The target is a SAM domain-containing protein from the fungal family Mycenaceae, possibly a single domain of it. The binding site is mostly helical, with some adjoining loops, and mixes hydrophobic and charged side chains. The binder is an antibody Fv.

Target sequence: MSSQSAARSISIAGKTIPVPVLTVEKFCTEYALGEEIQKLLEDAKFQSAGALLEVAEGDLEKAGFKLGQIAELKRALREFLAPELAK

Starting Fv: VH: QVQLQQSGAEVKKPGESLKISCKGSGYSFTGFIFGWVRQMPGKGLEWMGIIVANLDEIRYSPSFQGQVTISADKSISTAYMQWSSLKASDTAMYYCARYDLFPRKGGRPRITLVMGIWGQGTMVTVSS VL: DIQMTQSPSTLSASVGDRVTITCRASQSIGSDLAWYQQKPGKAPKLLIYQASNLQSGVPSRFSGSESGTEFTLTISSLQPDDFATYYCQQRYSLPRTFGQGTKLEIK

Here is the predicted structure of the unmutated complex.
């Protein structure tokens, strides 16, 4: 399965450079996800919170996430998006 | 390669129902976030609403709240727009688009959502 | 609702010209503005996001700027492919209002 890595970027000197919107570490801290979920995200090689929006729930299960951890991830993603969706 | 394929043109009578579709192919960072835009003949663009399919989050423009239903089937990467009772004033081109996430300067949230890839449009004609 | 007023409504120009299209918001919207290009019979195409960031694949002759509530799309040297209708859109609040459009014509 391939994914597009350039969905988030900034422009510097006319070049577009991918930038993590919110790192896994900061995401887990900001949204109270705890160390176990953070380790699972890091072991699965997620680099940012935004990448989770492109992943099916079944893929998270295969990566070792349990039902309750997936529910917490969805809560955190809703809180992450809520200000942009309210605008 | 990411593409959006919309269902074909529709010719309907007032009062009939209609469901049009927008199917995504390929993978992208924002592949489950879709929006809809109306363009009446000879007129400009009108934002109708957004769906975040993975989270079942939907927002409508107030002008379209209660007038249409936005939905999605994540298993087939397809977004839908549905009317229960069409009016002649619904005659328009309807575009779907996939949202892309971009970094945002200052404030919260730290992202912005913008319509990056658009479908070809579905022409809906409603006439008596 | 936030009104987005584009000017001019129609702009006539020649290949090679520098053109400027303006979009004014009825209140502050920060940098939450995008520019789109639409050719007849075709879907809109994203050109610029967050007021000044050029979308991947868009020629560098396109640029965006902001000052207060005024936002500007500039094409530094018009090419034949650039004759189209241009729309701004704010994403500061609901509804995500588009401007009325600016039609850029030959001559």
């Amino acid at each position: 399965m391939s994914s597009q890595s350039a969905a988030r970027s900034i422009s510097i000197a006319g070049k577009t450079i991918p930038v993590p919107v919110l790192t896994v570490e900061k995401f887990c801290t900001e949204y109270a996800l705890g160390e176990e979920i953070q380790k699972l995200l890091e072991d699965a090689k997620f680099q940012s919170a935004g990448a989770l929006l492109e992943v099916a729930e079944g893929d998270l299960e295969k990566a070792g996430f349990k039902l309750g951890q997936i529910a917490e991830l969805k809560r955190a993603l809703r809180e992450f998006l809520a200000p942009e969706l309210a605008k | 390669q990411v593409q959006l394929q919309q269902s074909g043109a529709e010719v309907k009578k007032p009062g009939e129902s209609l469901k049009i579709s927008c199917k995504g192919s390929g993978y992208s960072f924002t592949g489950f976030i879709f929006g809809w835009v109306r363009q009446m003949p000879g007129k400009g663009l009108e934002w109708m609403g957004i769906i975040v399919a993975n989270l079942d989050e939907i927002r409508y423009s107030p002008s379209f709240q209660g007038q249409v239903t936005i939905s999605a089937d994540k298993s087939i990467s397809t977004a839908y727009m549905q009317w229960s009772s069409l009016k002649a004033s619904d005659t328009a081109m309807y575009y779907c688009a996939r949202y892309d996430l971009f970094p945002r300067k200052g404030g919260r949230p730290r992202i912005t959502l913008v319509m990056g890839i658009w479908g070809q449009g579905t022409m809906v004609t409603v006439s008596s | 609702d936030i009104q987005m007023t584009q000017s001019p409504s129609t702009l006539s120009a020649s290949v090679g010209d520098r053109v400027t299209i303006t979009c004014r918001a009825s209140q502050s919207i920060g940098s939450d503005l995008a520019w789109y290009q639409q050719k007849p019979g075709k879907a809109p195409k994203l050109l610029i996001y967050q007021a000044s960031n050029l979308q991947s694949g868009v020629p560098s002759r396109f640029s965006g700027s902001e000052s207060g509530t005024e936002f500007t799309l500039t094409i530094s040297s018009l090419q034949p492919d650039d004759f189209a209708t241009y729309y701004c859109q704010q994403r500061y609040s609901l509804p995500r209002t588009f401007g009325q459009g600016t039609k850029l014509e030959i001559k």

All structures and binding changes here are computed by modelling each variant, and none is measured. Numbering runs sequentially along each chain, not by an antibody scheme. Binder residues carry a VH or VL label, and unlabelled residues belong to the target. Each mutant is compared with its parent, the best design so far.

What does VH Thr30Ser/Arg104Lys/Ile111Pro do to the starting design?

Result: Predicted binding is essentially unchanged, so the parent stays. In CDR-H3, VH Lys104 gains a salt bridge to Glu84 but remains near the like-charged Lys87. VH Pro111 keeps the isoleucine's contact with Phe80 while losing Val21 and Glu84. VH Ser30, like the threonine, only grazes Glu54. Gains and losses may cancel.

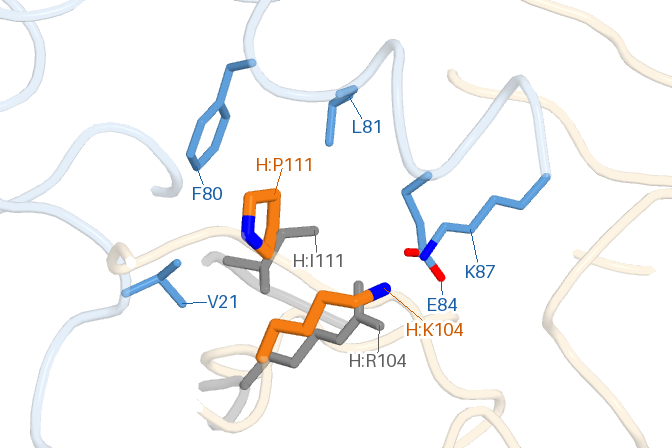
VH Ile111Pro and Arg104Lys near Val21, Phe80, Glu84 and Lys87, with old side chains gray, new ones orange and target residues blue. The close-ups each come from a single predicted structure, whose polar contacts are dashed; only those that persist from model to model count as bonds in the text.

How does VH Phe29His/Asn54Phe, in CDR-H1 and CDR-H2, compare?

Result: This mutant is a better predicted binder and becomes the parent. VH Asn54 offered a hydrogen bond to the Leu53 backbone, whereas the phenylalanine lies against Glu57, Leu60, Lys74 and Leu77. Leucines and the aliphatic stem of a lysine make good partners for an aromatic ring. VH His29 preserves contact with Glu54, adds a hydrogen bond to its backbone and reaches Val55. Either substitution could contribute.

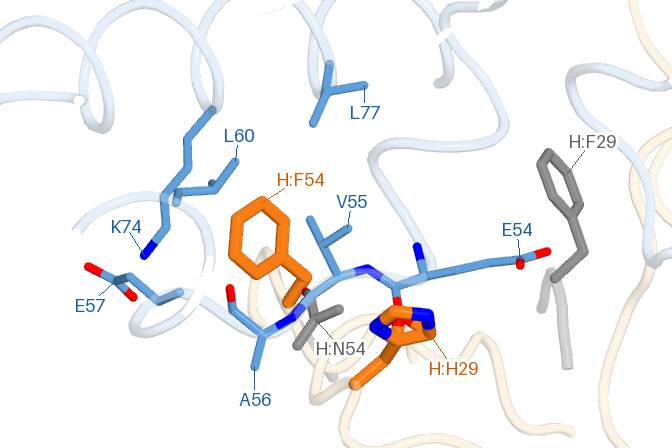
VH Asn54Phe and Phe29His with Glu54, Val55, Leu60, Lys74 and Leu77.

What follows from combining VH Phe54Tyr with VL Arg96Ala?

Result: Predicted affinity is far lower, and both are discarded. VH Tyr54 gives up the phenylalanine's contacts and merely brushes Leu53 and Val55 as the binder shifts. In CDR-L3, VL Ala96 cannot replace the arginine's salt bridge to Glu84 or its hydrogen bonds to the Glu84 and Lys87 backbones. Two regions are disrupted together, so the blame cannot be divided.

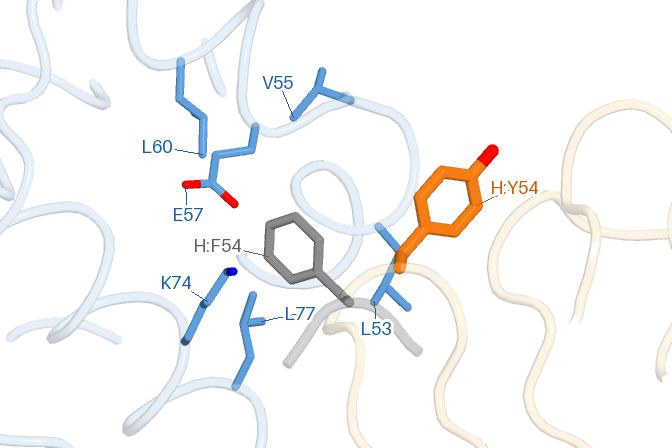
VH Phe54Tyr with Leu53, Val55, Leu60, Lys74 and Leu77.

How does CDR-H3 respond to VH Arg98Tyr/Leu101Glu?

Result: The mutant scores below the parent, which is retained. VH Leu101 sat loosely by Gly50, Leu53 and Phe80. The glutamate brings a negative charge into this largely nonpolar area and close to Glu54, a plausible source of repulsion. VH Tyr98 makes only marginal contact with Glu54, where the arginine had no stable partner.

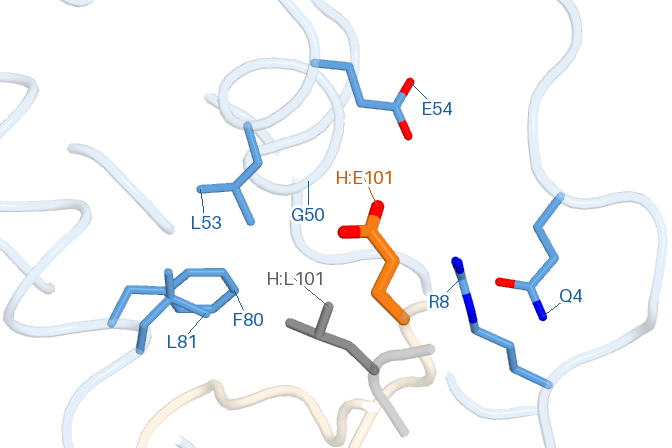
VH Leu101Glu near Gly50, Leu53, Glu54 and Phe80.

What is the effect of VH Thr112Val alone?

Result: The substitution is predicted to be neutral and is not kept. Threonine and valine are similar in shape, and both sit at the fringe of Glu84, so the hydroxyl appears dispensable in this parent. VL Arg96 loses its salt bridge to Glu84 with no evident penalty.

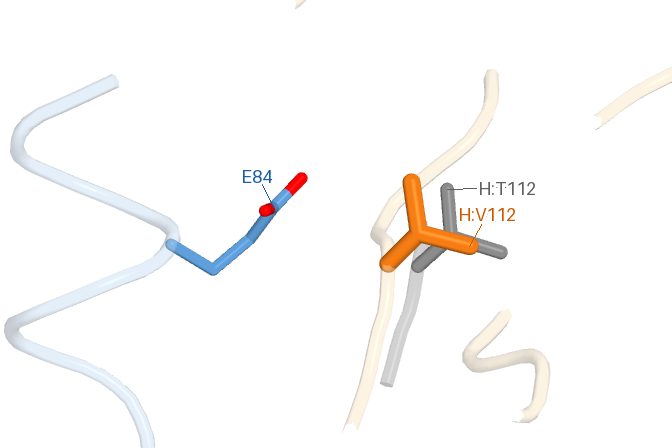
VH Thr112Val beside Glu84.

How does VH Leu55Phe/Arg104Gly fare together with VL Ser56Phe?

Result: Predicted binding is reduced, and the parent stands. VH Phe55 still meets Lys74, Leu77 and Arg78 and adds Leu81, but the backbone hydrogen bond to Arg78 disappears. VH Gly104 forfeits a salt bridge to Glu84. The binder moves, and VH His29 lets go of Glu54. A new contact between VL Phe56 and Thr16 apparently does not compensate.

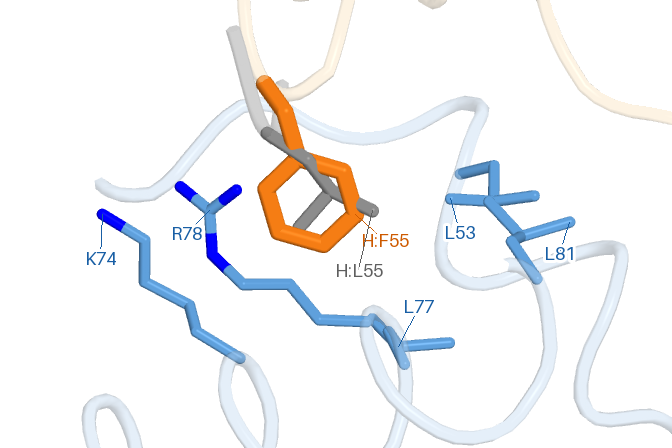
VH Leu55Phe among Lys74, Leu77, Arg78 and Leu81.

What happens with the single substitution VH Phe54Ala?

Result: It gives a poorer predicted binder, so the phenylalanine stays. Alanine cannot span Glu57, Leu60, Lys74 and Leu77, and only skims Leu53 and Lys74. VH His29 also loses its hold on Glu54. With nothing else substituted, this is good evidence that the ring supports predicted binding, probably by covering nonpolar surface.

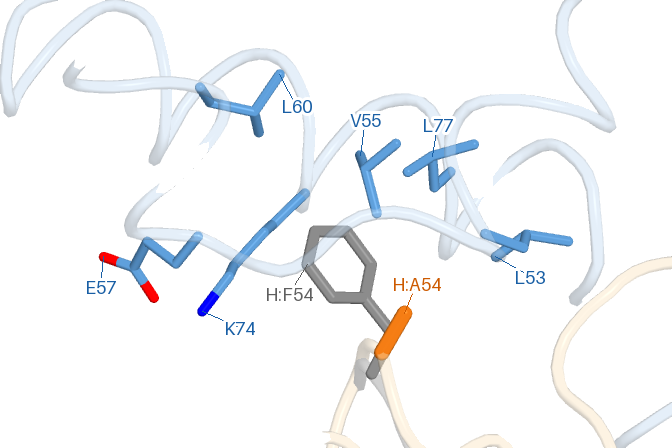
VH Phe54Ala with Leu53, Glu57, Leu60, Lys74 and Leu77.

And what of VH Phe32Gly, in CDR-H1?

Result: Predicted affinity is higher, and this mutant is the new parent. The phenylalanine made little contact with Leu53. With glycine there, backbone-to-backbone hydrogen bonds form from VH Gly32 to Leu53 and from VH Gly31 to Glu54, although VH His29 loses its own hydrogen bond. VH Phe54 also reaches Ala56. Removing a poorly engaged ring seems to let the two main chains approach and pair.

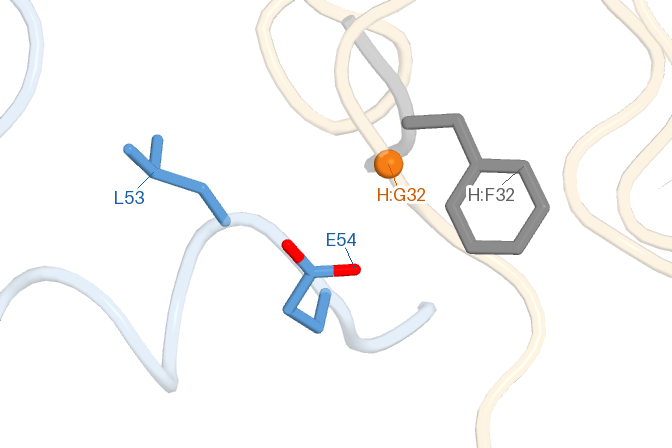
VH Phe32Gly beside Leu53 and Glu54.

Where does VH Phe54Tyr/Leu55Val with VL Arg91Ser rank?

Result: It scores far below the parent and is dropped. Of the broad patch under VH Phe54, the tyrosine keeps only Leu77. The shorter VH Val55 holds Arg78 but loses Leu53, Lys74 and Leu77. VL Ser91 abandons a salt bridge to Glu84, and the binder repositions. Both mutants containing VH Tyr54 do badly, suggesting that its hydroxyl fits poorly, though neither tests it alone.

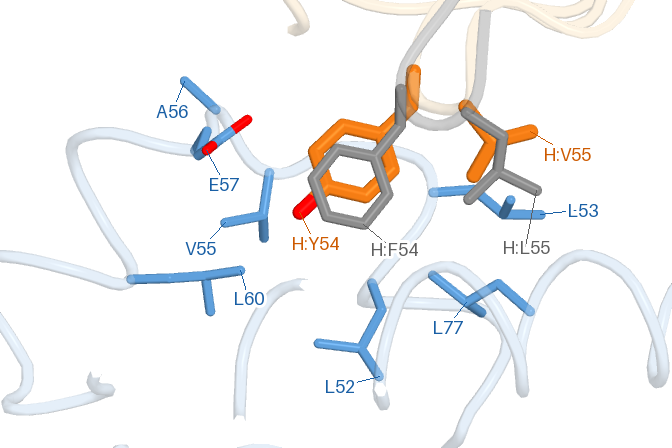
VH Phe54Tyr/Leu55Val with Leu53, Val55, Ala56, Leu60 and Leu77.

What does VH His29Lys/Gly31Thr/Thr112Val do?

Result: Predicted affinity is about the same, and the parent carries on. VH Lys29 loses the histidine's contact with Glu54. VH Thr31 keeps the backbone hydrogen bond to Glu54, which needs no particular side chain, and VH Val112 stays peripheral. The bond from VH Gly32 to Leu53 is lost too, so that bond alone may not explain the glycine's advantage.

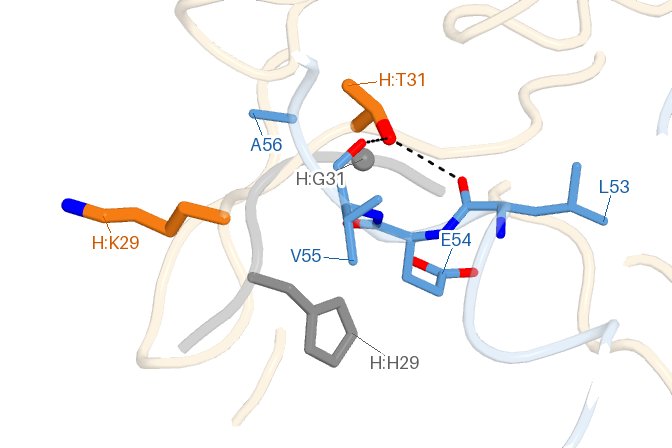
VH Gly31Thr and His29Lys near Leu53, Glu54, Val55 and Ala56.

How does VH Thr30Ser/Ile111Pro perform alongside VL Arg91Thr?

Result: Predicted binding is improved, and all three are carried forward. VH Ser30 preserves a backbone hydrogen bond to Glu54, VH Pro111 retains only Phe80 of the isoleucine's partners, and VL Thr91 gives up the salt bridge to Glu84. These local changes do not explain the gain, which may come from the shifted binding position: VH Glu57 and VH Arg59 now engage Leu85, and VH Arg108 meets Tyr31. Both VH substitutions appeared earlier in a neutral mutant, but the different parent prevents crediting VL Thr91.

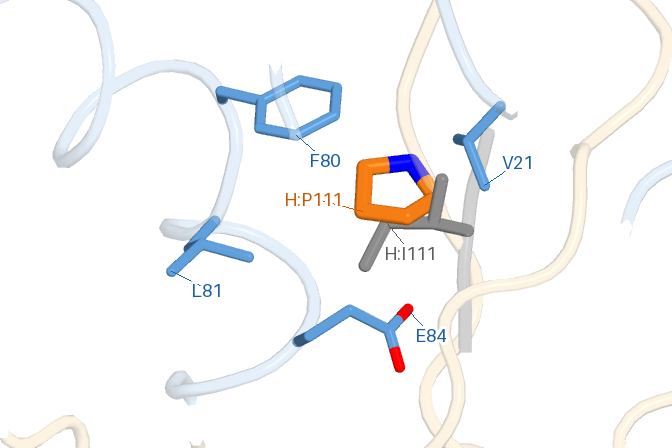
VH Ile111Pro with Val21, Phe80, Leu81 and Glu84.

What comes of VH Gly31Val/Arg108Pro plus VL Ser52Asp?

Result: The mutant scores level with the parent and is not adopted. VH Val31 keeps the backbone bond to Glu54 and adds contacts with Val55 and Ala56. VH Pro108 sheds all the arginine's interactions, including salt bridges to Glu30 and Glu79. VL position 52 is off the interface either way. The added packing may offset the losses, or those salt bridges may be worth little.

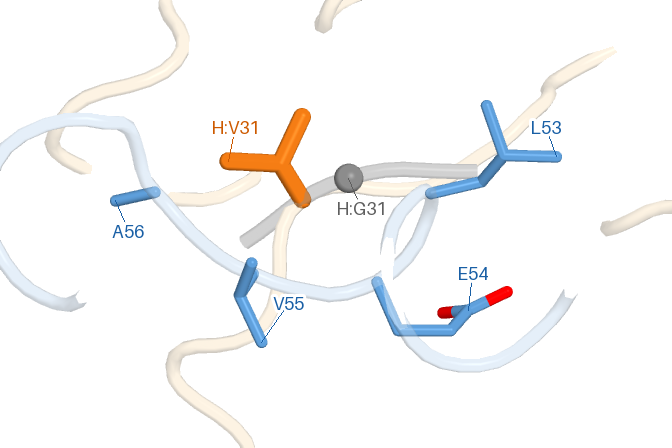
VH Gly31Val near Glu54, Val55 and Ala56.

How does the charge reversal VH Arg104Glu turn out?

Result: It is predicted to be deleterious, so the arginine remains. The salt bridge to Glu84 vanishes, and the glutamate finds no stable partner. The binder shifts, and VH Arg108 loses Tyr31 and Glu79. An acid probably suits this position poorly because the partner available to it is also acidic.

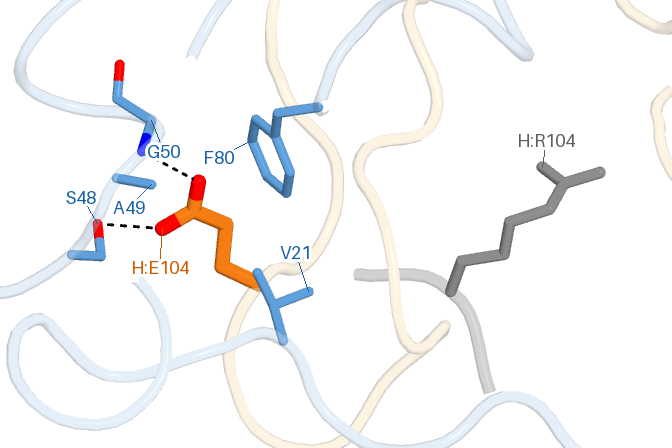
VH Arg104Glu near Val21, Gly50 and Phe80, with the old binder laid onto the new pose.

What is the outcome of VH Gly107His/Pro109Asp with VL Ser93Arg?

Result: This mutant scores above the parent and replaces it. VH Asp109 keeps the proline's contact with Leu22 and forms a salt bridge to Lys26, although it lies near the like-charged Glu30 and loses a backbone bond to Tyr31. VL Ser93 hardly reached Ala86 and Lys87, but the longer arginine rests against both and hydrogen bonds to the Lys87 backbone. VH position 107 makes no lasting contact before or after. The binder shifts again, and no substitution can be credited individually.

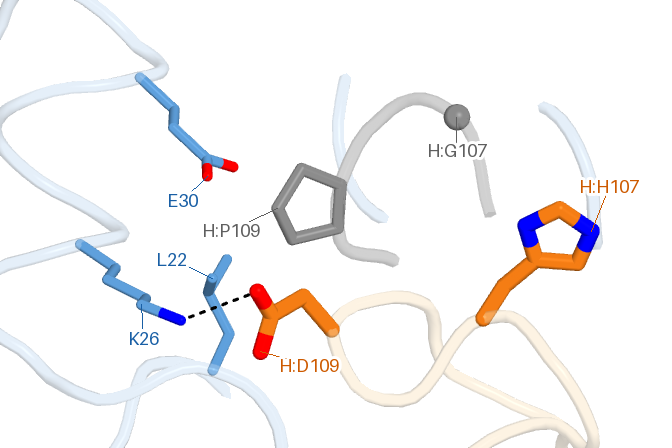
VH Pro109Asp and Gly107His with Leu22, Lys26 and Glu30.

How does VH Gly31Val/Arg108Pro/Thr112Val behave on this parent?

Result: Predicted binding is unchanged, and none of the three is kept. VH Val31 bonds to the Glu54 backbone and contacts Val55 and Ala56, while VH Phe54 loses Ala56, perhaps an even trade. VH Arg108 and VH Thr112 are only marginally engaged in this parent, as are their replacements.

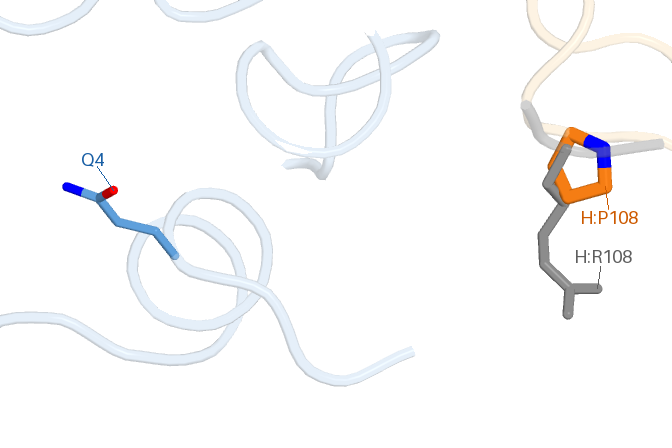
VH Arg108Pro near Gln4.

What does VH Leu55Tyr/Glu57Asp do in CDR-H2?

Result: Predicted affinity is lower, and the parent is retained. Like the earlier phenylalanine, VH Tyr55 reaches Leu81 but lacks the backbone hydrogen bond to Arg78. It also loses Leu53. VH Asp57, one methylene shorter than glutamate, no longer forms the salt bridge to Arg78. Both substitutions loosen the hold on the same target arginine, which may explain the decline.

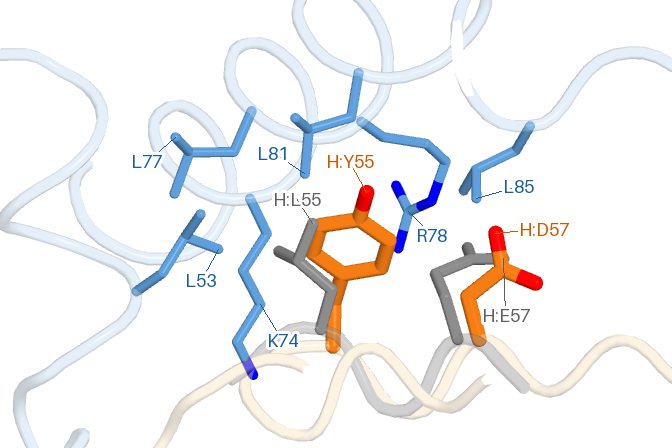
VH Leu55Tyr/Glu57Asp with Leu53, Lys74, Leu77, Arg78 and Leu81.

How does VH Arg98His/Arg104His/Thr112Arg compare?

Result: The combination is predicted to be neutral, leaving the parent in place. VH Arg98 forms a salt bridge to Glu54 in this parent, and the histidine substitutes a hydrogen bond. VH His104 loses the salt bridge to Glu84, but VH Arg112 supplies a new one as the binder shifts. Glu84 may therefore accept a positive partner from either position.

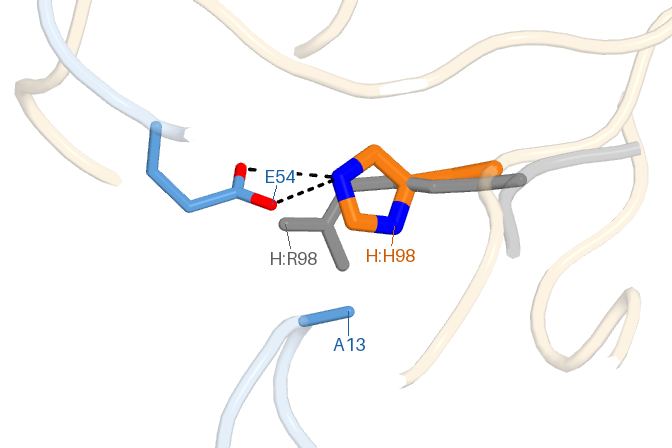
VH Arg98His near Ala13 and Glu54.

The best design overall carries VH Phe29His/Thr30Ser/Phe32Gly/Asn54Phe/Gly107His/Pro109Asp/Ile111Pro and VL Arg91Thr/Ser93Arg. It is a far better predicted binder than the starting Fv, and its interface is modelled with confidence.

Final Fv: VH: QVQLQQSGAEVKKPGESLKISCKGSGYSHSGGIFGWVRQMPGKGLEWMGIIVAFLDEIRYSPSFQGQVTISADKSISTAYMQWSSLKASDTAMYYCARYDLFPRKGHRDRPTLVMGIWGQGTMVTVSS VL: DIQMTQSPSTLSASVGDRVTITCRASQSIGSDLAWYQQKPGKAPKLLIYQASNLQSGVPSRFSGSESGTEFTLTISSLQPDDFATYYCQQTYRLPRTFGQGTKLEIK

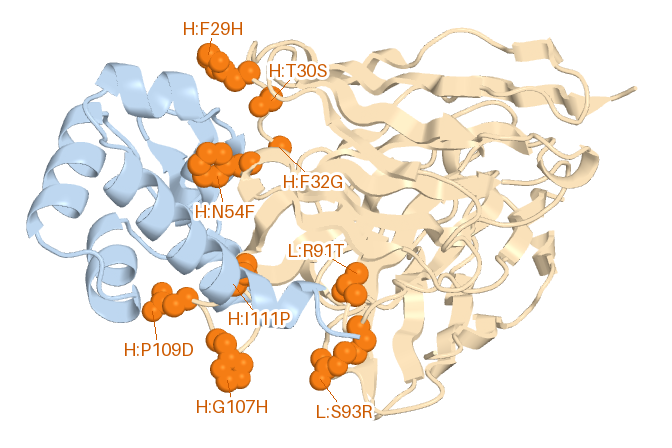
The final complex, with the target pale blue, the binder pale orange and side chains that differ from the start as orange spheres.

The predictions favor a hydrophobic anchor in CDR-H2: phenylalanine at VH 54 against Leu60, Lys74 and Leu77, with leucine at VH 55 beside it and glutamate at VH 57 reaching Arg78. In CDR-H1 they prefer glycine to phenylalanine at VH 32, close to the Leu53 and Glu54 backbone. They also favor positive partners for Glu84, supplied by VH Arg104 and VL Arg96. The best model adds nonpolar cover for Phe80 from VH Leu101 and VH Pro111, pairs VH Arg98 with Glu54 and VH Asp109 with Lys26, and sets VL Arg93 against Ala86 and Lys87, though these contacts are not tested singly. VH positions 31, 108 and 112 appear tolerant.

The clearest things to avoid are alanine at VH 54 and glutamate at VH 104, each predicted to be deleterious alone. Evidence from combined mutants also weighs against tyrosine at VH 54, aromatic residues or valine at VH 55, aspartate at VH 57, an acid at VH 101 and removal of VL Arg96.